A histidine sits partway along the last helix of the target, a response regulator receiver domain-containing protein from Desulfovibrionaceae. Its ring can both pack against other side chains and form hydrogen bonds, and our starting design, a 79-residue minibinder, lies against this helix.

The target sequence is: MKTGMMTILLVDDEKRLLENTQKLFEKMNIRVLLAQNSNEALSIITRDPIDVIFLDIKMPGNDGMKTLQHIKRIRPLTEVIIITGHASMEDAVEGLKLGAMDFLVKPLSMKDLLKKAEEAFEKVRRHSELLESVKKSENL

The starting binder is: MRKQLREVFDFLVNDYGFDDEMKEEGERKYNLLMNFVKSKSDSDDEDDEDDLGGYSADDVADPIKIIVEDIYNRIAASR

Modelled complex:
């Protein structure tokens, strides 16, 4: 039916939040992968094509900014949306400088998550189309 | 708008320190990208600098950055 399905990765240490959010996205025909820490997230993006990542930068024992930096190095076309829970706006600004598309402040609504995911996916598609056009023209 | 994108390209190739070979490849790929954008235009005026065929300037600038980095990594960084 559809030729492309959005795939998102949710990165947060709170397992219940991940599972509840996954169920809601899957009802919208969105493929969802989960990671509870940075190492899991990096392993997943190496193996699977991911369009959009929601990244909690305040996971205990994890360096969220390093994780963001590694994601953008490995997958420059993947859009990252930072999630922050409090007045660490300095961290949010640094994340935007490192290549995150935007950030969301907790508490999160499903409506806001879906809206942001759709915005990010559309940007991913436009970038991919432009790069494919160059690649196609080189084969002519 | 296309002048702004050209300035982005020129800035990046200078910042990465492109030699003549890298600049030639970059110019070719930049022109392929911009020709594709032009082909998606609904405008009858092909000289319309503001018509990016439904793409924003940011939509095109990010692919330019990726193209420049790829050329550098394949040619300069492997030397």

The histidine is target H127. Binder helix 3 lies beside it and reaches the target loop at P76 and L77, while binder helix 2 covers the target from E129 to E138. Every structure here is computed, and every binding outcome is a prediction drawn from those structures rather than a measurement.

## E25D

Binder E25, in helix 2, makes no lasting contact with the target. What would you expect if E25D shortens it by one carbon?

Expect much weaker binding: the mutant cannot be placed reliably on the target. The contacts do not explain this, though aspartate's poorer fit in helices may contribute. The starting design remains the running best.

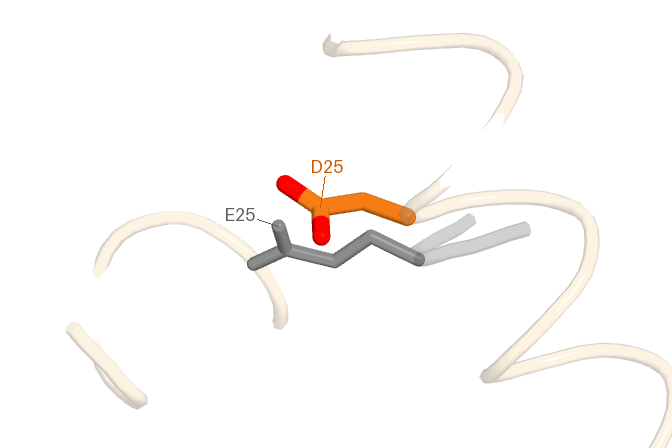
E25D is overlaid on the earlier pose, with the old side chain gray and the new one orange; target residues, blue in close-ups, are too distant to appear. Each close-up shows one of several predicted models, with close polar atoms joined by dashes; the text goes by what most predictions agree on, which may be fewer bonds.

## L33W

Binder L33, in helix 2, rests against target L130 and V134. After L33W, is the binder predicted to bind more or less avidly?

Far less avidly, it seems. No dependable arrangement of the complex emerges, perhaps because tryptophan is too bulky for the space that leucine fills between the helices.

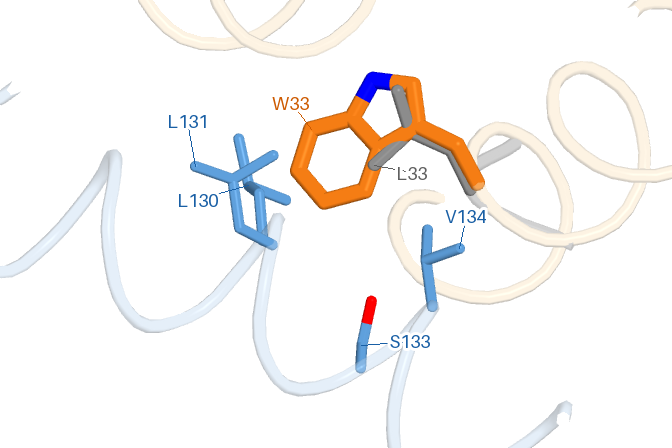
L33W is overlaid on the earlier pose beside target L130, L131, S133 and V134.

## F36I

One turn along, binder F36 lies against target E129, L130 and S133. True or false: F36I changes predicted binding very little?

False; modelled binding deteriorates, and the binder's placement becomes uncertain. Isoleucine is still hydrophobic, but its branched shape probably cannot cover the surface as a flat ring does.

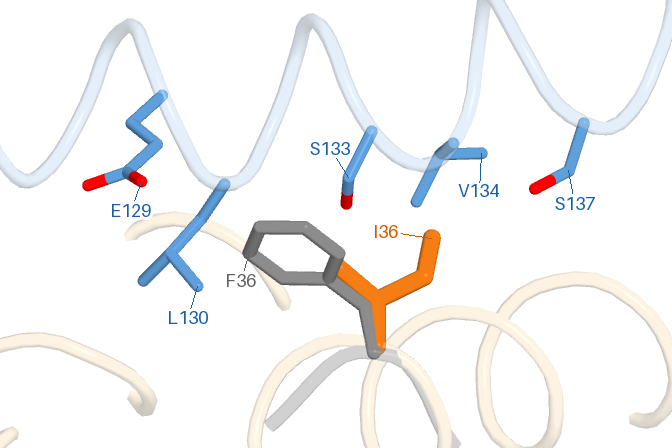
F36I is overlaid on the earlier pose near target E129, L130 and S133.

## I67L and S78A

Binder I67, in helix 3, touches target L131, while binder S78, in a loop, has no regular target partner. Are I67L and S78A together a gain-of-affinity change?

Yes, predicted affinity improves, and this mutant becomes the running best. L67 keeps target L131 and also reaches V134, while A78 stays out of the interface. The wider hydrophobic contact is a plausible cause, but neither substitution is tested alone.

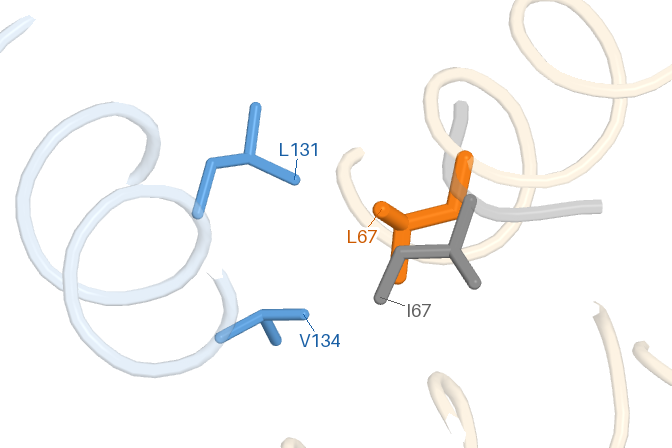
I67L is shown with target L131 and V134.

## L33R

Binder L33 still sits against target L130 and V134. Is L33R expected to increase affinity?

No; a large decrease is expected, with no convincing bound position. Arginine would push a long, charged side chain into a hydrophobic patch. Like tryptophan, it probably asks for more room than the site offers.

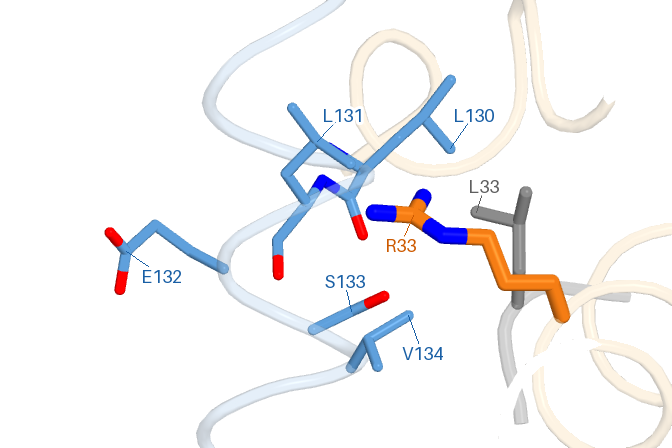
L33R is overlaid on the earlier pose beside target residues L130 through V134.

## L32R

Its binder neighbour L32 leans on target V134 and S137. What would you expect from L32R?

Expect much weaker binding. The model finds no trustworthy way to seat the mutant. Leucine likely shields target V134 from water, a job that suits charged arginine poorly, even with target E138 nearby.

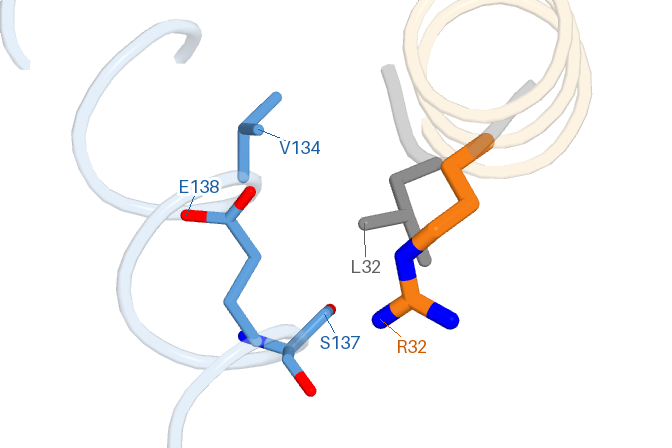
L32R is overlaid on the earlier pose beside target V134, S137 and E138.

## D62Y

Binder D62, in helix 3, forms a salt bridge with target K123 and touches H127. After D62Y, does the binder hold on more or less avidly?

More avidly, by prediction, and D62Y joins the running best. The salt bridge goes, but tyrosine packs against target H127 and P76 and hydrogen bonds to the P76 backbone. Spanning the target's helix and loop may be worth more than a charge pair that water can weaken.

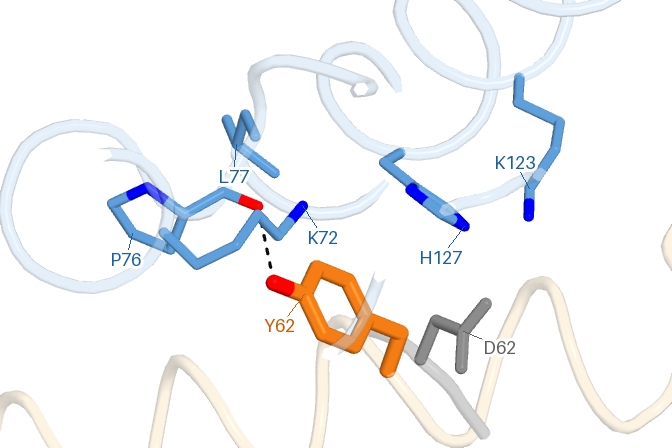
D62Y is shown with target K72, P76, L77, K123 and H127.

## F36W

The ring of binder F36 covers target E129, L130 and S133. True or false: compared with the running best, F36W makes little difference?

False; computed binding weakens. Tryptophan retains target L130 and S133 but loses E129. Since isoleucine also falls short, shape seems to matter here beyond being hydrophobic or aromatic.

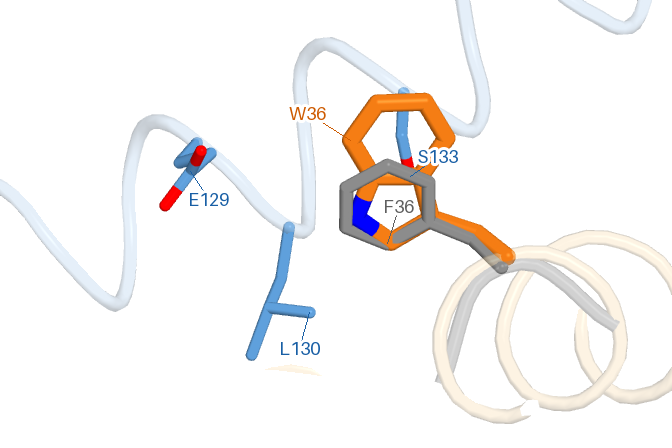
F36W is shown with target E129, L130 and S133.

## P63V

Binder P63, within helix 3, nestles among target H127, L130 and L131. Is P63V a gain-of-affinity substitution?

Yes, modelled affinity improves, and P63V is carried forward. Valine touches the same residues, while binder D59 trades its packing against target R126 for packing and a hydrogen bond with H127. Proline lacks the backbone NH that a helix uses for hydrogen bonding, so replacing it may let helix 3 settle more favorably.

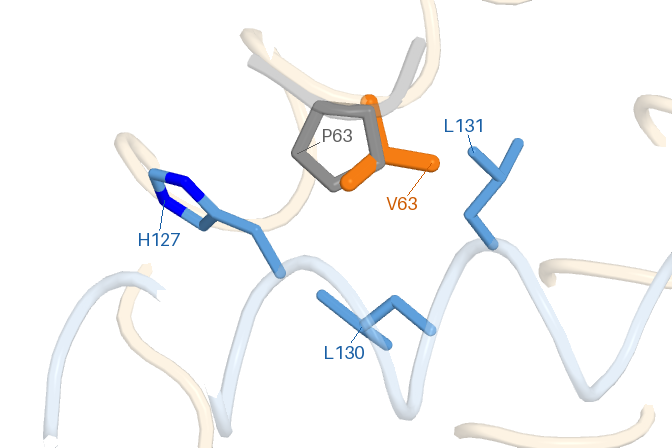
P63V is shown with target H127, L130 and L131.

## F36Q

In the running best, binder F36 now contacts target L130 and S133. Is F36Q expected to raise affinity?

No; a decrease is expected. Glutamine keeps target S133 and hydrogen bonds to S137, but leaves L130. Binder K29 and L67 lose target V134, and binder Y62 stops packing against target P76, although binder D59 regains its packing with target R126. The new hydrogen bond apparently cannot repay the lost hydrophobic contact.

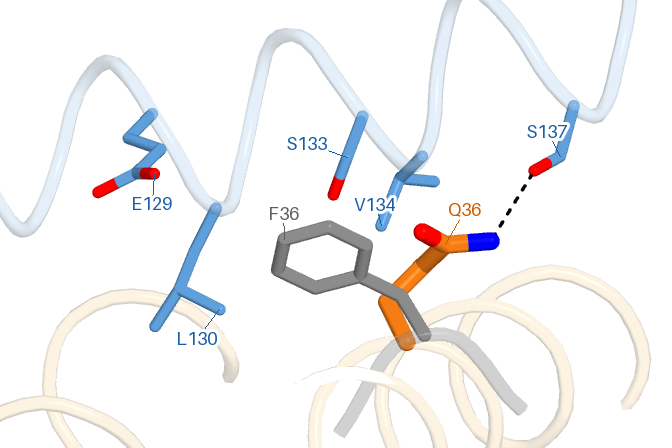
F36Q is shown with target E129, L130, S133, V134 and S137.

## R28Q and V60S

Binder R28, in helix 2, forms a salt bridge with target E138, and binder V60, in helix 3, only grazes target L130. What would you expect from R28Q and V60S together?

Expect weaker binding. Q28 has no lasting target contact, S60 still just brushes target L130, and binder L32 slips off target V134 and S137. The salt bridge may help hold helix 2 in place, but V60S could share the blame.

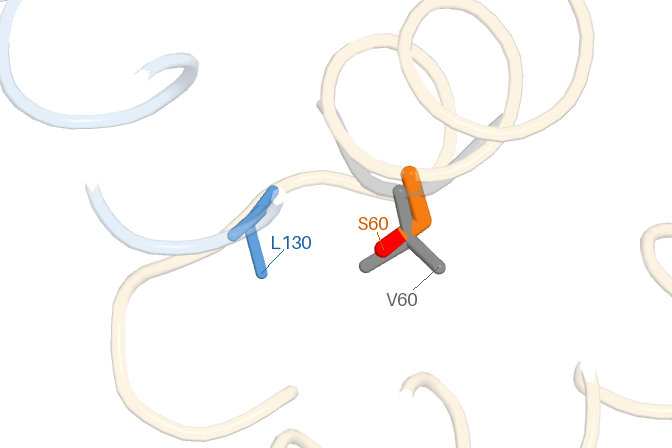
V60S is shown with target L130.

## L33W and V63Y

Binder L33 meets target L130 and V134, while binder V63 meets target H127, L130 and L131. After L33W and V63Y, is binding more or less avid?

Far less avid, the prediction says, and no reliable complex emerges. Two large rings probably crowd the area around target L130. L33W was already very damaging alone, so this says little about V63Y itself.

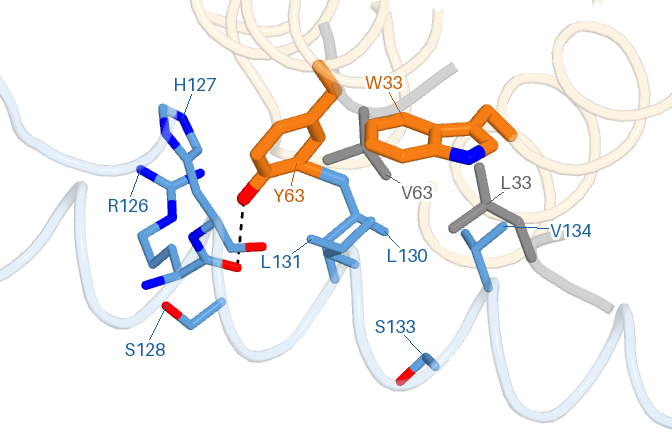
V63Y and L33W are shown with target residues including H127, L130, L131 and V134.

## I66A

Binder I66, in helix 3, touches both the target loop, at P76 and L77, and the target helix, at L131. True or false: I66A changes binding very little?

False; predicted binding deteriorates sharply, leaving the bound position in doubt. Alanine suits a helix, but its methyl group is probably too small to fill this hydrophobic recess.

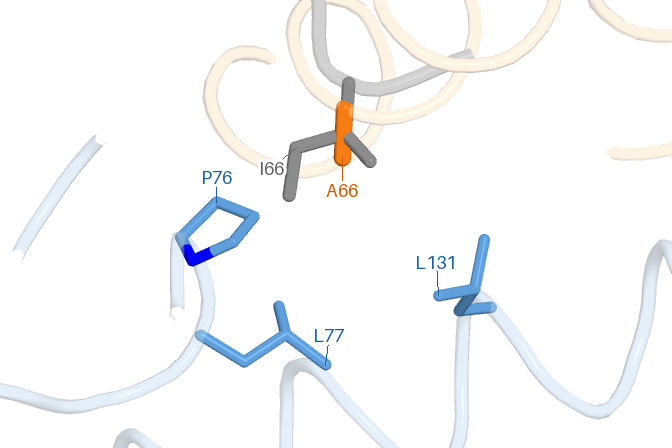
I66A is shown with target P76, L77 and L131.

## D59N

Binder D59, in helix 3, forms a salt bridge with target R126, and both touches and hydrogen bonds to H127. Is D59N a gain-of-affinity substitution?

No, it reduces predicted affinity. Asparagine preserves the interactions with target H127 but loses the salt bridge. Because the two side chains are nearly the same size, the missing charge is the likely cause.

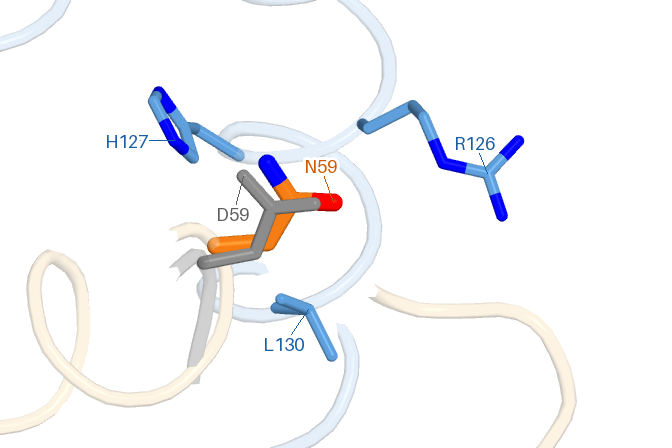
D59N is shown with target R126, H127 and L130.

## F11E

Binder F11 lies in helix 1 and has no persistent contact with the target. Is F11E expected to increase affinity?

Yes, an increase is expected, and F11E enters the running best. E11 does not engage the target either, so the contacts offer no explanation. An indirect effect on the binder's fold or charge is possible.

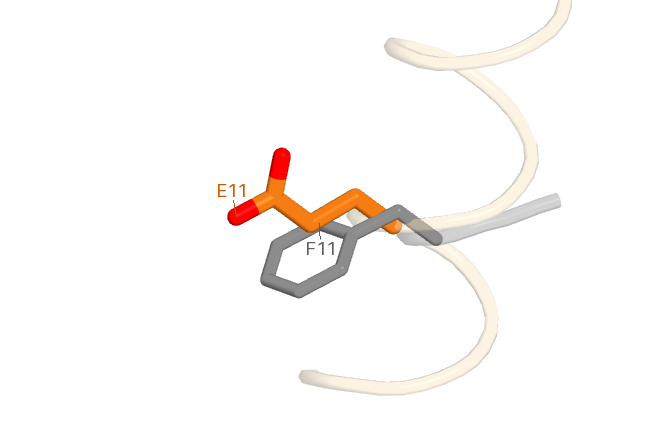
F11E is shown with no target residue near enough to draw.

## D59N in the E11 background

Binder D59 now packs against target R126 and H127, with a salt bridge to the first and a hydrogen bond to the second. What would you expect from D59N this time?

Expect much weaker binding. N59 retains only its packing against target H127. Charge again seems important, and losing the hydrogen bond as well may account for the steeper fall.

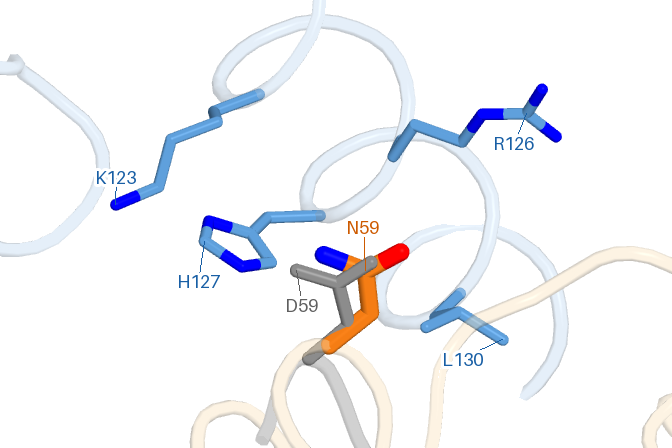
D59N is shown with target K123, R126, H127 and L130.

## I66K

Binder I66 still lies against target P76, L77 and L131. After I66K, does the binder bind more or less avidly?

Far less avidly, according to the model. Lysine touches only target P76. Binder Y62 loses its packing on that proline and a hydrogen bond it has by now formed with target K72, and binder L32 loses target V134. Together with I66A, this suggests that the recess needs a side chain that is both substantial and nonpolar.

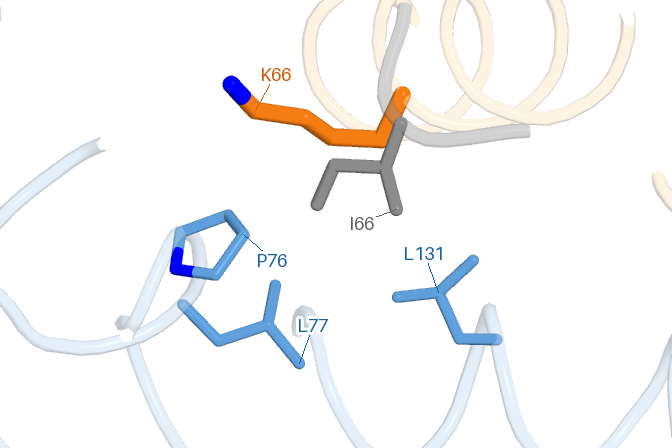
I66K is shown with target P76, L77 and L131.

## L33F and D59E

Binder L33 contacts target L130 and V134, and binder D59 engages target R126 and H127. True or false: L33F with D59E changes binding very little?

False; computed binding falls steeply, and the mutant has no well-defined place on the target. Each substitution keeps the chemistry but adds size, so either might disturb a close fit. Their effects cannot be separated.

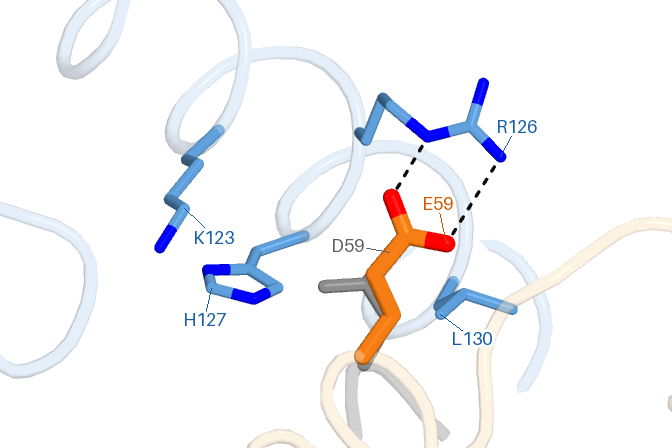
D59E is shown with target K123, R126, H127 and L130.

## K40R

Binder K40, in helix 2, has no consistent target partner. Is K40R a gain-of-affinity substitution?

No, predicted affinity is about the same, and the running best keeps K40. Arginine only skims target E129, probably too lightly for the opposite charges to add much.

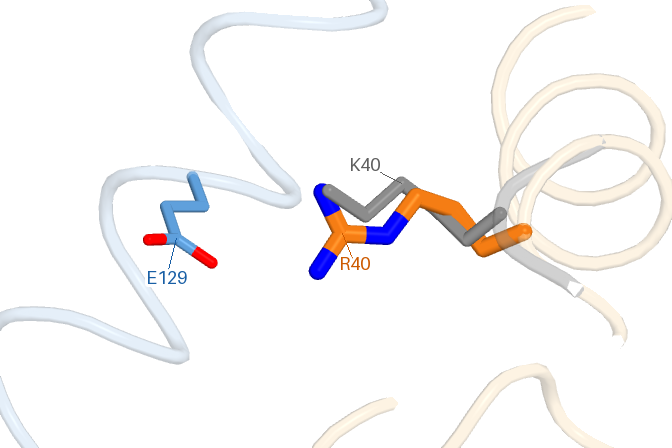
K40R is shown with target E129.

## What the target wants

The overall best design carries F11E, D62Y, P63V, I67L and S78A. It is predicted to bind far better than the starting design, with a confidently modelled interface.

Its sequence is: MRKQLREVFDELVNDYGFDDEMKEEGERKYNLLMNFVKSKSDSDDEDDEDDLGGYSADDVAYVIKILVEDIYNRIAAAR

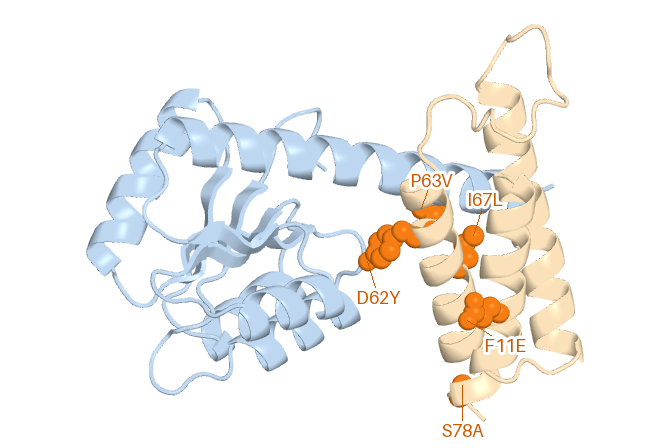
The final complex shows the target in pale blue and the binder in pale orange, with side chains that differ from the start as orange spheres.

The predictions favor a closely fitted hydrophobic face against target L130, L131 and V134. On the binder, that means leucine at 32 and 33, phenylalanine at 36, valine rather than proline at 63, and isoleucine at 66, which also reaches target P76 and L77. Leucine at 67 extends this face, though its benefit is seen only alongside S78A.

Around that core, they favor matched polar partners. Binder D59 supplies a negative charge for target R126 and a hydrogen bond for H127. Binder Y62 lays its ring against target H127 and P76, and hydrogen bonds to K72 and the P76 backbone. Binder R28 and K29 offer positive charges to target E138, and binder Y55 rests on target R126 and L130 while hydrogen bonding to E129, although none of these three is varied alone.

The predictions argue against extra bulk or charge at binder 33, arginine at 32, a small or charged residue at 66, a differently shaped side chain at 36, and removing the charge at 59. They also favor glutamate at binder 11 and 25, so even positions without a direct target partner deserve care.